# Editing a minibinder against a nucleotidyl transferase domain

The target is a polymerase nucleotidyl transferase domain-containing protein from the Terrabacteria group. Nothing here was made or tested: all structures and effects on binding are predictions.

Target sequence: MDKQQVLDKLNAHKERLDKFAVKALFLFGSVARDEASPDSDVDFLVEFERPVGLFTLLSLKAYLEELLGCSVDVGTPSSLRPHLRETVLKEAIRAV

Starting design: QYEFRVRELKNYKGISEEDREQLELEYEEYAGDKEGFKRFLRRLKKAAIEMKEKIKNDPDYETKKAILDGYIEFIDDALKKLDQ

The starting design has 84 residues and three helices. Its L23, L44, Y71, F74 and I75 gather around target F55, while L44, A47, A48 and M51 cover target L58. Binder D19 hydrogen-bonds to the target backbone, and R43, E50 and K54 form salt bridges. This is the first working design, and each variant is built from and compared with the working design of the moment.

## 1. I15T+Q22I+R43D

Binder I15 grazes target F55, Q22 rests on target F55 and T56, and R43 pairs with target E66. The variant ranks far worse, with no reliable pose. Aspartate may repel E66, though the other edits could share the blame.

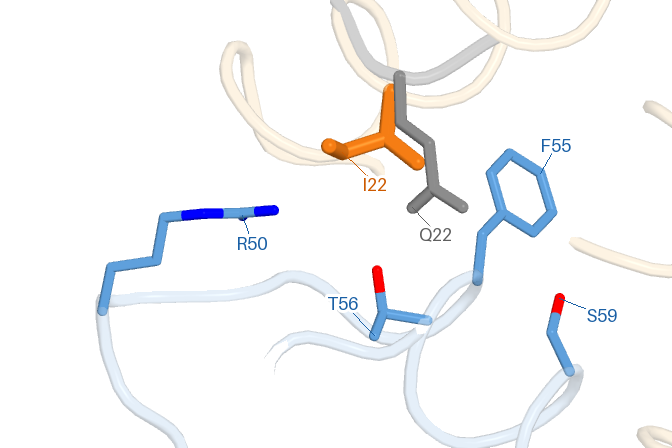
Q22I overlaid on the earlier pose near target F55 and T56, with the old side chain gray, the new one orange and target residues blue. The close-ups each come from a single predicted structure, whose polar contacts are dashed; the text follows the consensus of the predictions, so the two can differ.

## 2. L23T+L44K+A48V

Binder L23 contacts target F55, A48 contacts target L58, and L44 touches both plus target S59. Predicted binding is far worse, and placement becomes uncertain. Replacing two leucines with polar or charged residues probably spoils the hydrophobic contact.

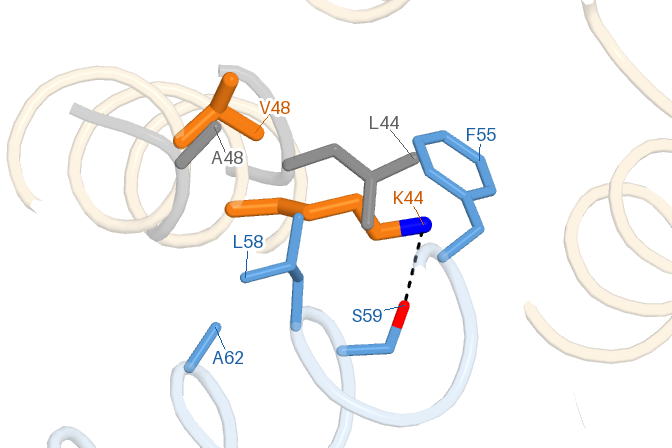
L44K and A48V with target F55, L58, S59 and A62.

## 3. L44Y+E50K+Y71L

Binder L44 lies against target F55, L58 and S59, E50 bridges to target K61 near target E65, and Y71 covers target L54 and F55. This combination badly underperforms in silico and yields no trustworthy pose. Tyrosine may crowd position 44, lysine may repel K61, and leucine may leave a gap at 71.

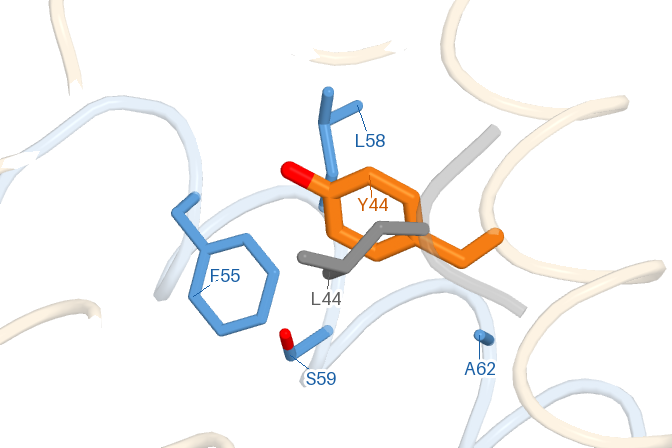
L44Y with target F55, L58, S59 and A62.

## 4. D19N+F40D+K54R

Binder D19 hydrogen-bonds to the backbone of target L54 and F55, F40 brushes target S59, and K54 pairs with target D41. The edits are predicted to be very harmful, leaving the pose unresolved. F40D is the most drastic, putting a charge where a ring was, but its effect is not isolated.

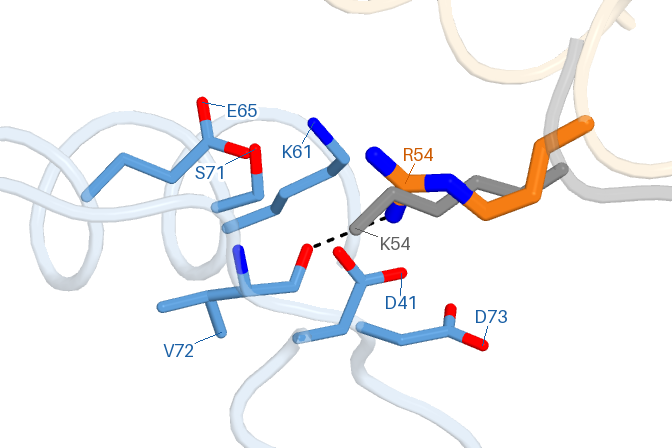
K54R with target D41, K61, E65 and D73.

## 5. F40Y+P59L+Y71R

Binder F40 just reaches target S59, loop residue P59 touches target R81, and Y71 sits on target L54 and F55. The result ranks far worse, without a dependable pose. Arginine seems a poor substitute for a ring on this nonpolar patch.

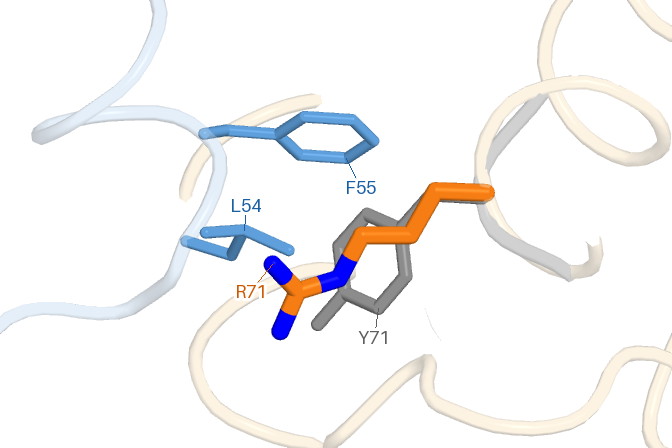
Y71R overlaid on the earlier pose, with target L54 and F55.

## 6. D19W+Q22T+P59W

Binder D19 lies along target G53, L54 and F55, Q22 meets target F55 and T56, and P59 meets target R81. The variant is predicted to bind worse, and its position is uncertain. The tryptophans may be too bulky, or threonine too short.

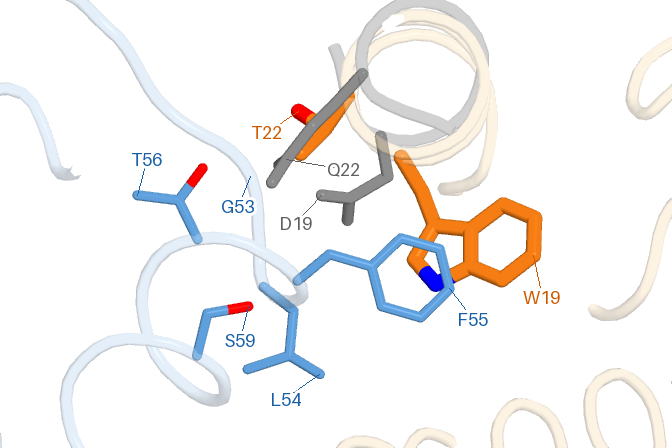
D19W and Q22T overlaid on the earlier pose, with target G53, L54, F55 and T56.

## 7. E18D

Binder E18, in helix 1, only skims target P51, V52 and G53. The variant outperforms the start in silico and becomes the working design.

D18 makes no lasting contact. Elsewhere, binder E29 reaches target R16 and K19, R39 pairs with target E66, and D19 loses its hydrogen bonds to the target backbone. The benefit seems indirect, perhaps through a resettling of the binder.

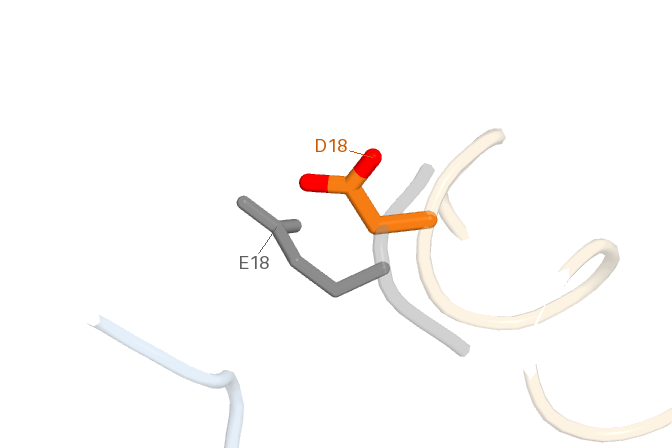
E18D, with the old binder overlaid on the new pose.

## 8. F40I+A48V+E50Y

Binder F40 now rests on target S59, A62 and Y63, A48 grazes target L58, and E50 pairs with target K61. The variant ranks worse.

The pose shifts, I40 and Y50 lose steady contact, and V48 only brushes target L54 and L58. Giving up both the ring and the salt bridge probably loosens helix 2.

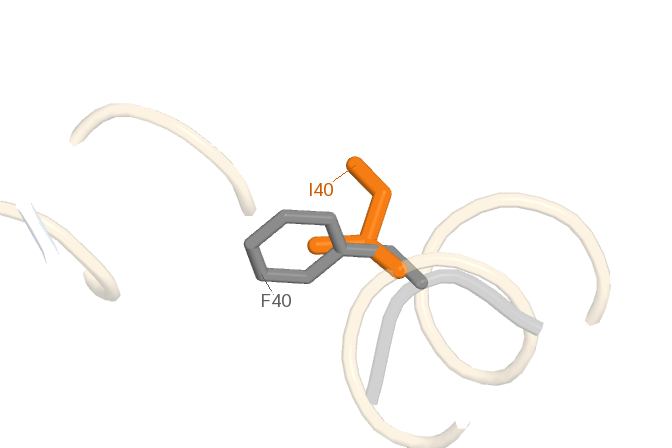
F40I, with the old binder overlaid on the new pose.

## 9. I15L+F40I+K54E

Binder I15 touches target F55, F40 covers target S59, A62 and Y63, and K54 lightly meets target D73. Together the edits are predicted to be harmful.

L15 keeps its contact, E54 has none, and I40 touches target E66 instead. Isoleucine may be unable to span the surface that the flat ring covers.

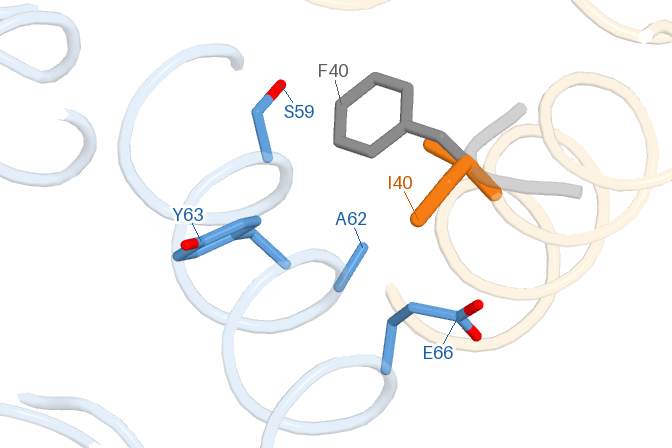
F40I with target S59, A62, Y63 and E66.

## 10. Y30L+F40W+A47F

Binder Y30 skims target R16 and E66, F40 lies on target S59, A62 and Y63, and A47 sits against target L58 and K61. This variant underperforms in silico.

L30 loses touch, W40 gives up S59, and F47 adds A62. Binder D18 gains hydrogen bonds, but E26 leaves target R16 and F20. The larger rings may push helix 1 out of position.

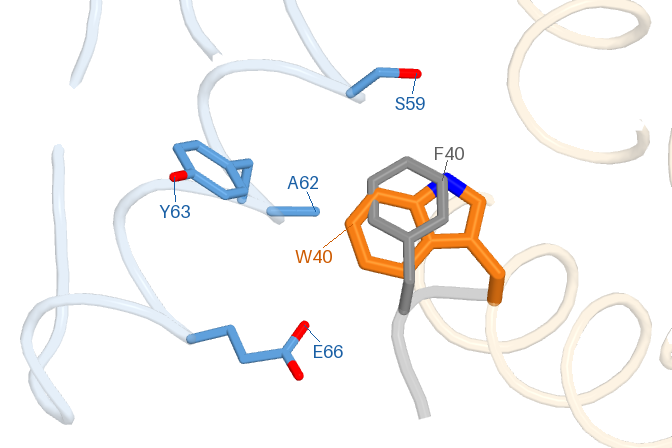
F40W with target S59, A62, Y63 and E66.

## 11. E26Q+E29A+D77E

Binder E26 pairs with target R16 and rests on target F20, E29 pairs with target R16 and K19, and D77 has no steady partner. Predicted binding is far better, and all three edits join the working design.

Q26 hydrogen-bonds to R16 and stays on F20, A29 touches R16, and E77 remains free. Binder Y71 gains a hydrogen bond to the backbone of target F55. Exposed salt bridges often contribute little, and neutral side chains may be cheaper to bury here, though no single edit can be credited.

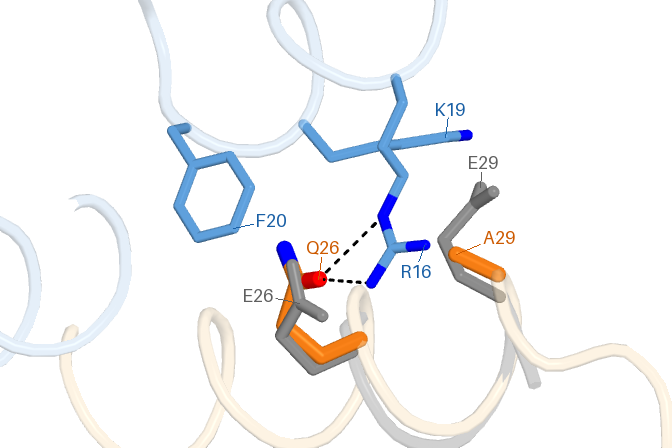
E26Q and E29A with target R16, K19 and F20.

## 12. L25E+R39Q+E50D

Binder L25 grazes target K19, while R39 and E50 form salt bridges with target E66 and K61, respectively. The variant ranks far worse.

E25 still hardly reaches K19, and both bridges disappear. Glutamine lacks arginine's charge, and aspartate keeps the charge at 50 but is probably too short.

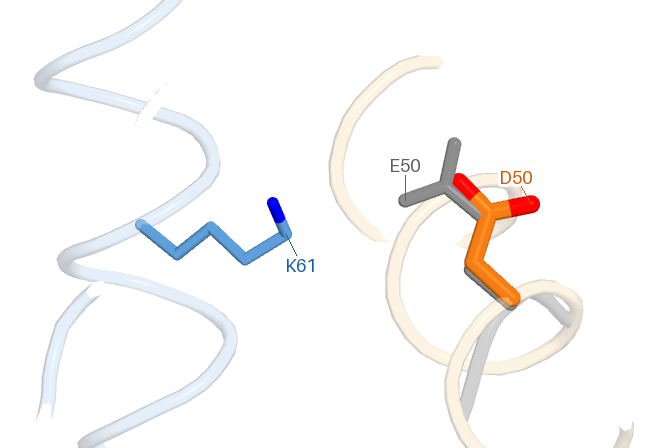
E50D with target K61.

## 13. F40Y+L44K+A47Q

Binder F40, L44 and A47 line the face of helix 2 that meets target F55, L58, S59, K61, A62 and Y63. These edits are predicted to do severe harm.

The binder adopts a different pose, in which K44 touches only F55 and neither Y40 nor Q47 holds a contact. This face probably needs to stay nonpolar.

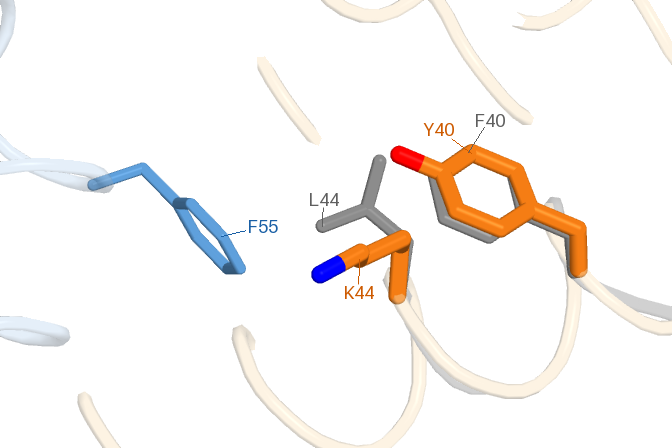
L44K and F40Y with target F55, with the old binder overlaid on the new pose.

## 14. A48K

Binder A48 makes only slight contact with target L58. The variant ranks far worse, and no convincing pose emerges. The loss belongs to this edit alone: there is probably no room for a long, charged side chain beside the hydrophobic patch.

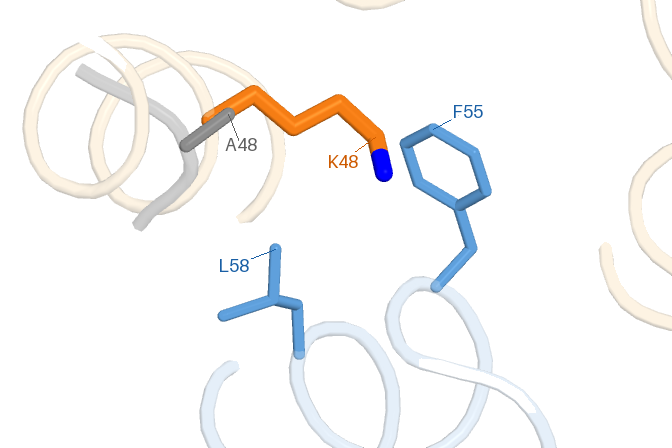
A48K with target F55 and L58.

## 15. F4L

Binder F4 sits in a loop with no steady target contact. The edit is predicted to be harmless but brings no gain, so it is not kept. L4 is likewise unengaged, and new contacts from binder Q22 to target F55 and T56 make no evident difference.

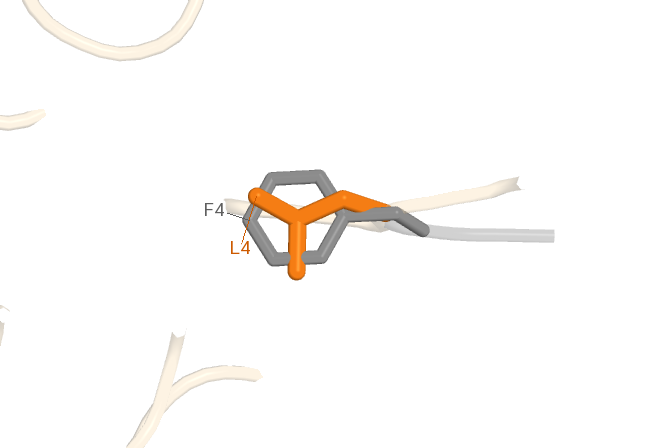
F4L on the binder.

## 16. Q1S+R43L+I55V

Binder Q1 and I55 have no steady target contacts, while R43 lies across target A62, E65 and E66 and pairs with E66. The variant is predicted to bind better, and its edits are kept.

S1 and V55 stay free, and L43 covers the same three residues without the salt bridge. Binder L44 gains target A62, and Q22 gains target F55 and T56. Leucine may suit A62 while R39 still pairs with E66, but the three edits were not tried separately.

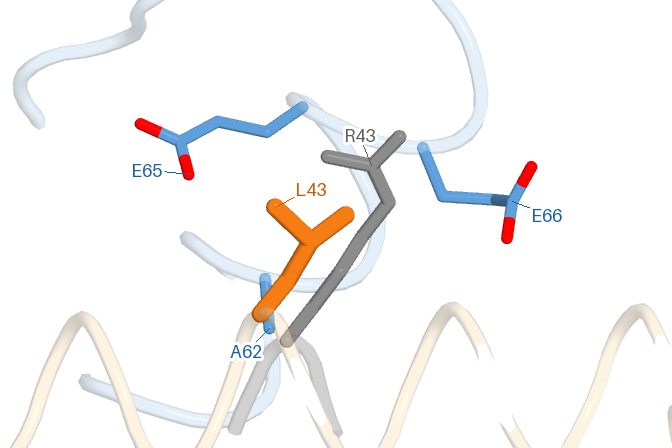
R43L with target A62, E65 and E66.

## The final design

Variant 16 is the best overall. It carries Q1S, E18D, E26Q, E29A, R43L, I55V and D77E, ranks far better than the start, and has a confidently predicted interface.

Final sequence: SYEFRVRELKNYKGISEDDREQLELQYEAYAGDKEGFKRFLRLLKKAAIEMKEKVKNDPDYETKKAILDGYIEFIDEALKKLDQ

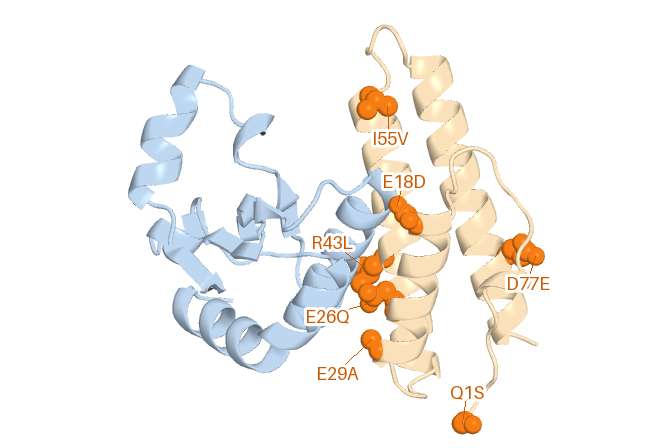
The final complex, with the target pale blue, the binder pale orange and side chains changed from the start as orange spheres.

## What this target wants

The predictions favor a hydrophobic center around target L54, F55, L58 and A62, supplied by binder I15, F40, L44, A47, M51, Y71 and F74. They favor phenylalanine at 40, leucine at 43 and 44, alanine at 47 and 48, and tyrosine at 71, whose hydroxyl can bond to the target backbone.

At the edges, they favor neutral Q26 and A29 against target R16, K19 and F20, with Q22 hydrogen-bonding to target T56. Long, charged R39 and E50 reach target E66 and K61. The shorter acid at binder position 18 is preferred, apparently indirectly.

The predictions argue against charge at binder positions 44, 48 and 71, replacing F40, and shortening or reversing the charge of E50. Only the preferences at 18 and against lysine at 48 rest on single edits; the others are inferred from combinations.